Researcher: The target is a 3CxxC-type domain-containing protein from Mortierellaceae: MSTPPSPERKLAPGKEFEGSYLHAVIARKSNSCYKYDENVTKLTCGQGGSRAILGHFVCKTCNPSHTWHSGRICTELFLASNDRYRAILHAQQCRRCATYVEPKVDKENYGRKVVSTLDLWTGRRERLESTWDFKKTDPHDHVRCHGCQIGVCNRRSEG

The starting design is a 91-residue minibinder: QQRWEVYDPDEVVYHPNENMTLAQLYQYYRFYGDKIRRLIRHFRRRRQQGQGLSQEQQQAYRELLRRLRRRQRRVYRMILIVRRRERRQQQ

Structure prediction before any mutation:
Amino acid sequence: MSTPPSPERKLAPGKEFEGSYLHAVIARKSNSCYKYDENVTKLTCGQGGSRAILGHFVCKTCNPSHTWHSGRICTELFLASNDRYRAILHAQQCRRCATYVEPKVDKENYGRKVVSTLDLWTGRRERLESTWDFKKTDPHDHVRCHGCQIGVCNRRSEG
Amino acid sequence: QQRWEVYDPDEVVYHPNENMTLAQLYQYYRFYGDKIRRLIRHFRRRRQQGQGLSQEQQQAYRELLRRLRRRQRRVYRMILIVRRRERRQQQ
Repeated sequence: MSTPPSPERKLAPGKEFEGSYLHAVIARKSNSCYKYDENVTKLTCGQGGSRAILGHFVCKTCNPSHTWHSGRICTELFLASNDRYRAILHAQQCRRCATYVEPKVDKENYGRKVVSTLDLWTGRRERLESTWDFKKTDPHDHVRCHGCQIGVCNRRSEG
Repeated sequence: QQRWEVYDPDEVVYHPNENMTLAQLYQYYRFYGDKIRRLIRHFRRRRQQGQGLSQEQQQAYRELLRRLRRRQRRVYRMILIVRRRERRQQQ
């Protein structure tokens, strides 16, 4: 059986960002159980999905700069064999100038949610029972979220 | 303008693709089915215990249910695609 090598996935410039620089957070929270691997793709992973991560954006194209907070920064996660993983952070467009802006994620929220997901996928933990709480939140601006534009956002609504 | 939502702190959105195995796709399908059943059961129990939902909370519940069903249908459609491909490869 021949398996062609997986092509290296190039990220969309300015719209998709490697989460590799956040690996130190993951290593600390997981006792170094996982290895970041930028060569993991959705085509070669055994598990893939997305999570909503807390954080904010600063658009420096605007003068003065424009800042907004988001509880729904789209973060794609992929897990392959040997505990190798990849995280891709998705930009959001500034409401004032439409520039795609790189997210600045809350490191504690990122670390907790990413490690929790990887632990679930590897069997290191069981799924938690949902508590089904009600919360008031701002509507997600799916038009300006790159993850929603390509169909991987948590809150994408199909019309 | 804020709206009520049903919050799930352990939410992962799975994205099926045609290179996944049927076993993986069935796992995703069962995951969504089970989540939908638990959601319906949970809110039926609240109603039976006199803990009814406001009109806005009821709308938030229906929106989550609609999203989960849509996600499960996406998995189902991918299962059909992969099954047809595997049937052709067996010819």

Where does it sit?

Modeller: The binder's first strand pairs with the target strand spanning Asp133 to Thr137. The following loop runs past target Ser50, Arg51 and Trp121, and two binder helices cover target Trp132 and Phe134. All structures and binding effects here are computed, not measured, and could be mistaken.

Researcher: Each step modifies the best binder so far, the parent. Does Met20Gln+Leu64Phe hurt binding?

Modeller: No, it is predicted to help, and this becomes the parent. Met20 has no stable partner, whereas Gln20 grazes target Gly46, Gln47 and Gly48. In the second helix, Phe64 touches target Trp132 less than leucine does. Elsewhere, binder Gln27 and Lys35 gain hydrogen bonds to target Gln47 and Ser130, though binder Asp10 loses a salt bridge. Neither substitution can be credited alone.

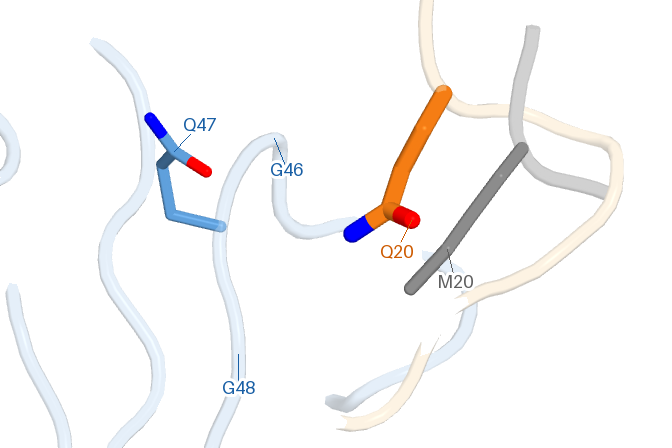
Met20Gln beside target Gly46, Gln47 and Gly48, with the old side chain gray, the new one orange and target residues blue. Throughout, dashed lines are the polar contacts of just the one model drawn; some don't hold up in repeat predictions, and the text doesn't count them.

Researcher: Is Val6Phe expected to keep, gain or lose binding?

Modeller: Likely to lose it, so valine stays. Both side chains rest against target Trp132 and Phe134, but binder Phe43 now loses its contact with that tryptophan. A ring on this strand may crowd an already filled space.

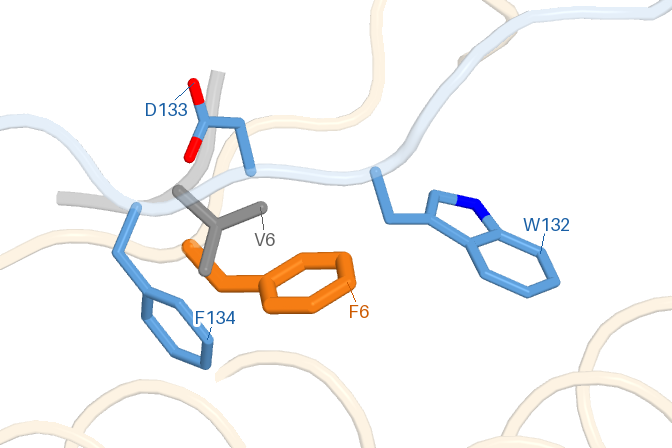
Val6Phe with target Trp132, Asp133 and Phe134.

Researcher: Relative to the parent, would Arg38Val raise or lower binding?

Modeller: Lower it, most likely. From the first helix, arginine brushes target Leu128, Ser130 and Trp132. Valine settles against that tryptophan, but binder His42 loses contact with it. A short, branched side chain may suit this helix less well, and arginine stays.

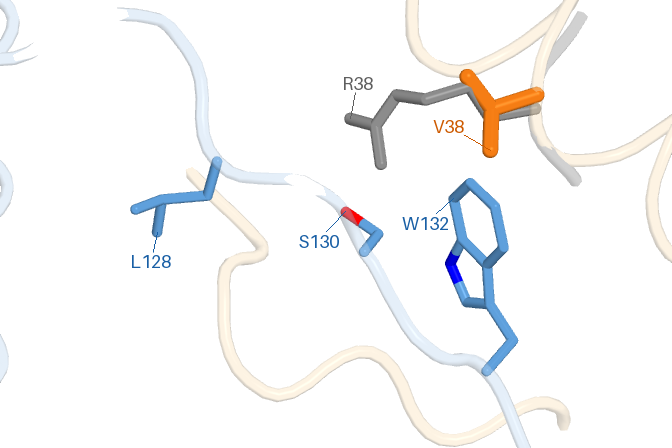
Arg38Val with target Leu128, Ser130 and Trp132.

Researcher: Val12Ile: good idea or bad idea for binding?

Modeller: Good idea: predicted affinity rises, and it is carried forward. This loop residue still lies against target Arg51 and now reaches target Leu128 too. The extra carbon probably fills a small hydrophobic gap while preserving valine's branched shape.

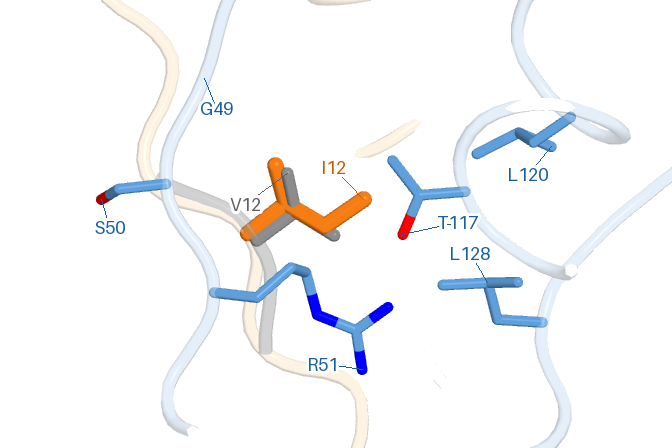
Val12Ile with target Ser50, Arg51, Leu120 and Leu128.

Researcher: Is binding preserved with Trp4Tyr+Tyr7Asn?

Modeller: Yes, essentially preserved in the prediction, so the parent stands. Tyr4 keeps tryptophan's contacts with target Phe134 and Lys136 but drops Lys135. Asn7 retains the backbone pairing with target Asp133 and adds a side-chain hydrogen bond to it. Strand pairing relies on the backbone, which may explain the tolerance.

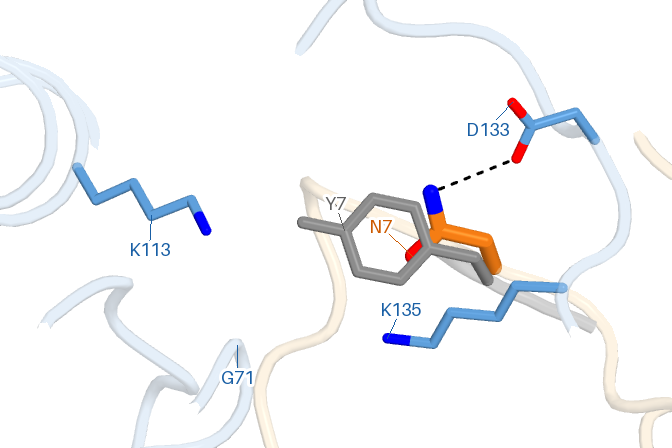
Tyr7Asn with target Lys113, Asp133 and Lys135.

Researcher: Does Tyr28Gln hurt binding?

Modeller: No, it is expected to help, and it joins the parent. In the first helix, tyrosine lies against target Gln47 and hydrogen-bonds to it and to the target Gly48 backbone. Glutamine keeps only the bond to Gln47, while the backbone of binder Gln24 gains one to the same residue. The slimmer side chain may let the helix sit more comfortably.

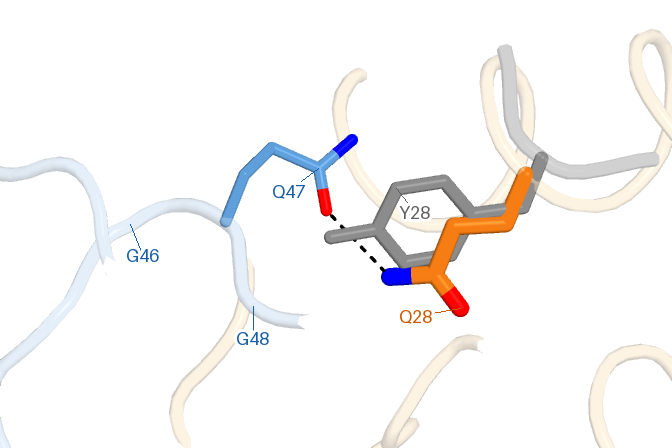
Tyr28Gln with target Gly46, Gln47 and Gly48.

Researcher: Should Glu5Gln keep, gain or lose binding?

Modeller: It is predicted to keep it, leaving the parent unchanged. The salt bridge to target Arg72 and hydrogen bond to target Thr137 disappear, but backbone pairing with target Lys135 persists. Binder Glu11 picks up a salt bridge to that arginine, perhaps compensating.

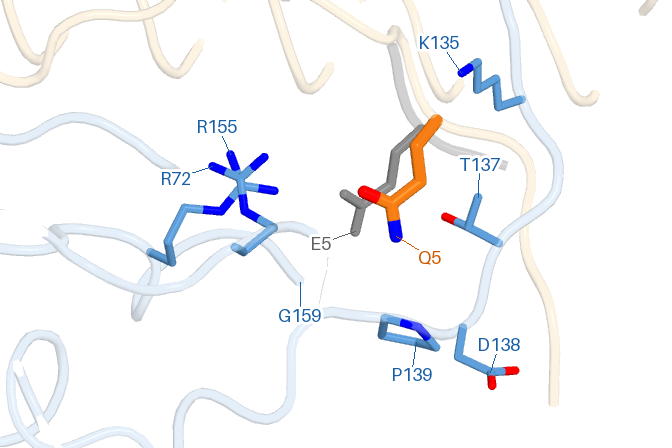
Glu5Gln with target Arg72, Lys135 and Thr137.

Researcher: Would Gln1Phe+Asp10Tyr raise or lower binding against the parent?

Modeller: Most likely neither, and the pair is not kept. Binder position 1 only skims the target either way. Tyr10 gives up aspartate's salt bridge to target Arg51 and hydrogen bonds to target Ser130, lying against target Leu128 and Glu129 instead. Ring packing and new contacts elsewhere may offset those losses.

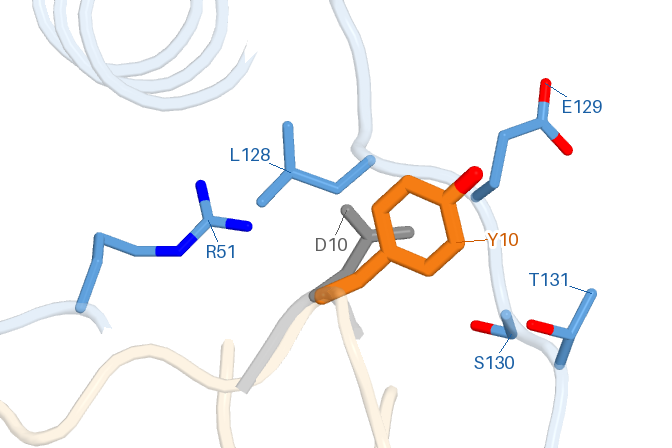
Asp10Tyr with target Arg51, Leu128, Glu129 and Ser130.

Researcher: His15Phe: good or bad for binding?

Modeller: Neither, really. Predicted binding holds steady, and histidine stays. Phenylalanine preserves this loop's backbone bond to target Gly48 and contacts with target Gly49 and Val152, and spreads onto target Lys42, Ser50, Glu76 and Phe78. The contacts do not explain why that brings no gain.

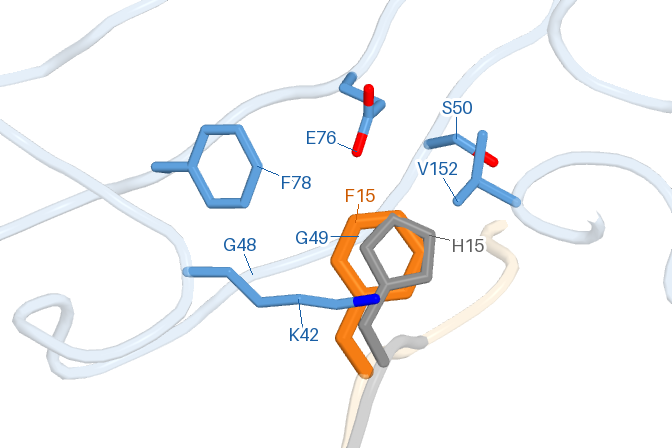
His15Phe with target Lys42, Gly48, Glu76, Phe78 and Val152.

Researcher: Is binding preserved with Arg3His+His15Phe?

Modeller: Yes, it is computed to be about the same, so the parent remains. His3, like arginine, pairs with the target Thr137 backbone and touches target Pro139. Here Phe15 simply reproduces histidine's contacts with target Gly48, Gly49 and Val152, so its wider reach is not consistent.

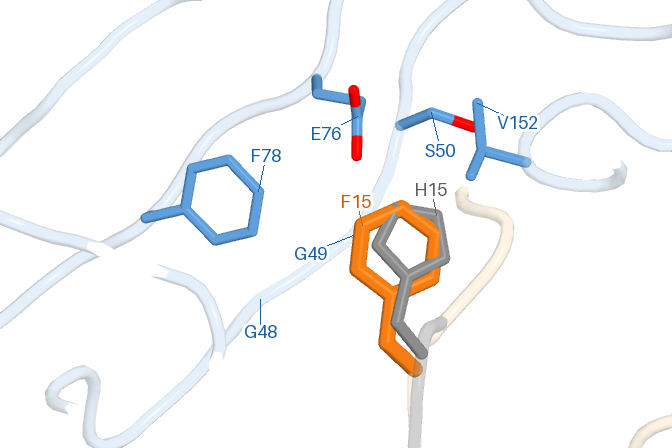
His15Phe with target Gly48, Gly49 and Val152.

Researcher: Does Leu53Met hurt binding?

Modeller: No, modelled binding is essentially unchanged, and leucine stays. Both residues reach target Phe134 from the loop between the helices, and their similar size and hydrophobicity probably make them interchangeable.

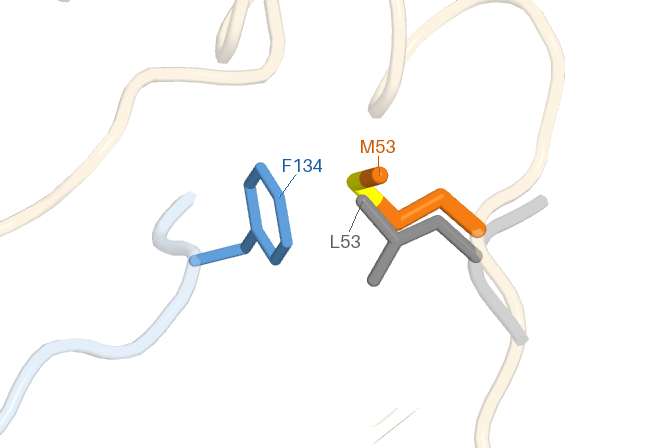
Leu53Met with target Phe134.

Researcher: Is Pro9Asp+Val13Tyr expected to keep, gain or lose binding?

Modeller: Likely to keep it, without replacing the parent. Asp9 trades proline's contact with target Ser130 for salt bridges to target Arg112 and Lys113. Tyr13 adds target Val152 to valine's contacts with target Cys153 and Asn154. The backbone bonds to target Arg51 and Ser50 survive. Binder Arg38 loses contact with target Trp132, so gains and losses may cancel.

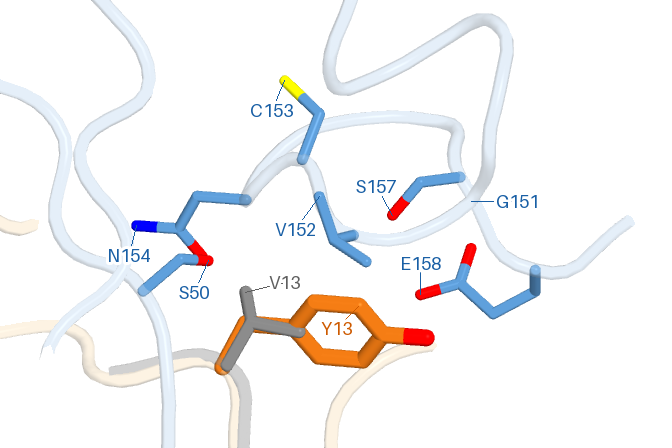
Val13Tyr with target Ser50, Val152, Cys153 and Asn154.

Researcher: Compared with the parent, would His15Trp raise or lower binding?

Modeller: Neither is expected, so histidine stays. Tryptophan covers a broader patch, including target Lys42, Glu76 and Phe78, and bonds to the target Val152 backbone, but loses the pairing with target Gly48. As with phenylalanine, extra ring surface seems to add little.

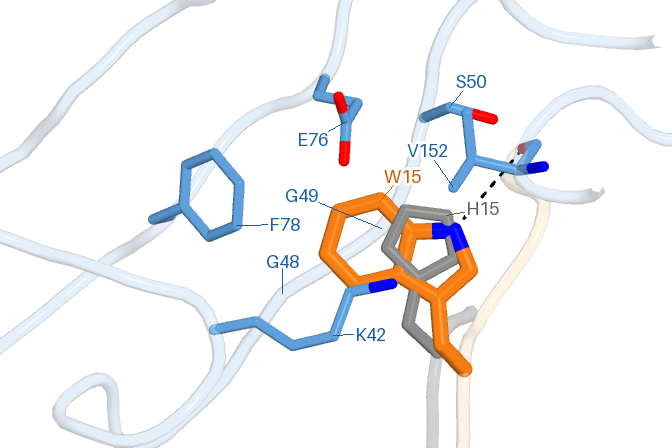
His15Trp with target Lys42, Gly48, Phe78 and Val152.

Researcher: Tyr14Leu: good idea or bad?

Modeller: Neither. Computed binding holds level, and tyrosine stays. Leucine still rests on target Trp121 but cannot make tyrosine's hydrogen bond to it, suggesting that hydrophobic contact is enough at this loop position.

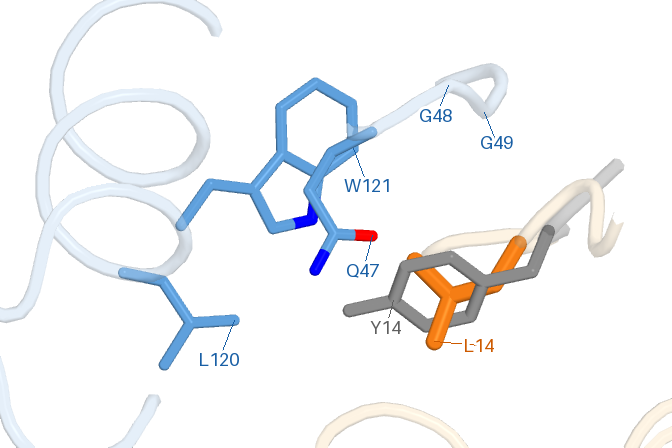
Tyr14Leu with target Leu120 and Trp121.

Researcher: Does the Arg67Lys variant preserve binding?

Modeller: Essentially yes, by prediction, and the parent stands. From the second helix, arginine only grazes target Asn154, and lysine has no lasting contact. There is probably little to lose.

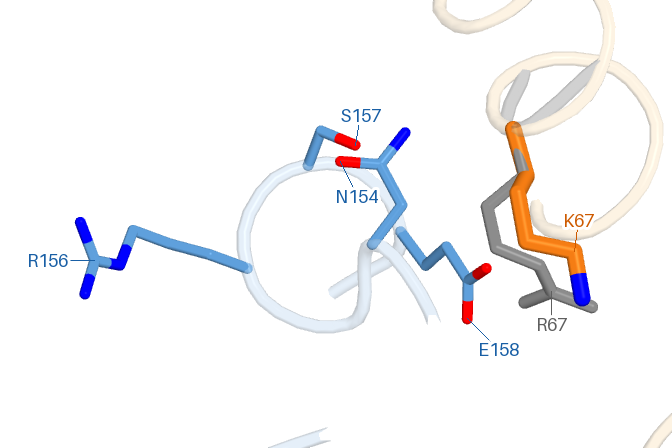
Arg67Lys with target Asn154, Arg156 and Glu158.

Researcher: Does Tyr7Glu+Phe64Lys hurt binding?

Modeller: No, predicted binding is about the same, and neither is kept. Glu7 maintains tyrosine's backbone pairing with target Asp133 and contact with target Lys135. Lys64 loses phenylalanine's faint touch on target Trp132, which appears dispensable in this combination.

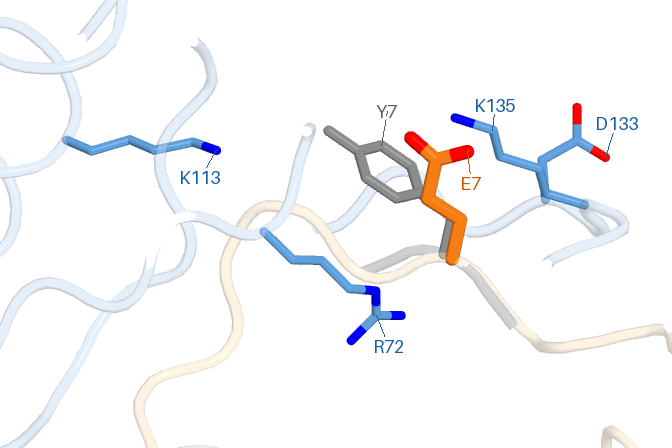
Tyr7Glu with target Arg72, Lys113, Asp133 and Lys135.

Researcher: Which design comes out best overall?

Modeller: The one carrying Val12Ile+Met20Gln+Tyr28Gln+Leu64Phe. It is predicted to bind far better than the start, with a confidently modelled interface: QQRWEVYDPDEIVYHPNENQTLAQLYQQYRFYGDKIRRLIRHFRRRRQQGQGLSQEQQQAYREFLRRLRRRQRRVYRMILIVRRRERRQQQ

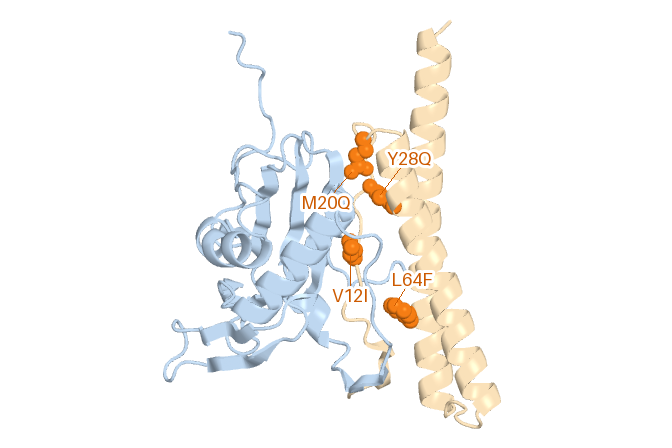
The final complex, with the target pale blue, the binder pale orange and side chains that differ from the start as orange spheres.

Researcher: What does this target want from a binder?

Modeller: The predictions favor backbone pairing from binder positions 3, 5 and 7 to target Thr137, Lys135 and Asp133, and from binder positions 13 and 15 to target Ser50 and Gly48. Those binder positions accept every side chain tried. Target Trp132 and Phe134 are covered by a largely hydrophobic group including binder Val6, Leu39, Phe43 and Leu53.

They also favor isoleucine at binder position 12, reaching target Leu128, and glutamine at 28, bonding to target Gln47. Binder Gln20 and Phe64 are supported only as a pair.

They argue against phenylalanine at binder position 6 and valine at 38, both beside target Trp132. Larger rings at binder position 15 bring no predicted gain, so added contact alone is a poor reason to keep a substitution.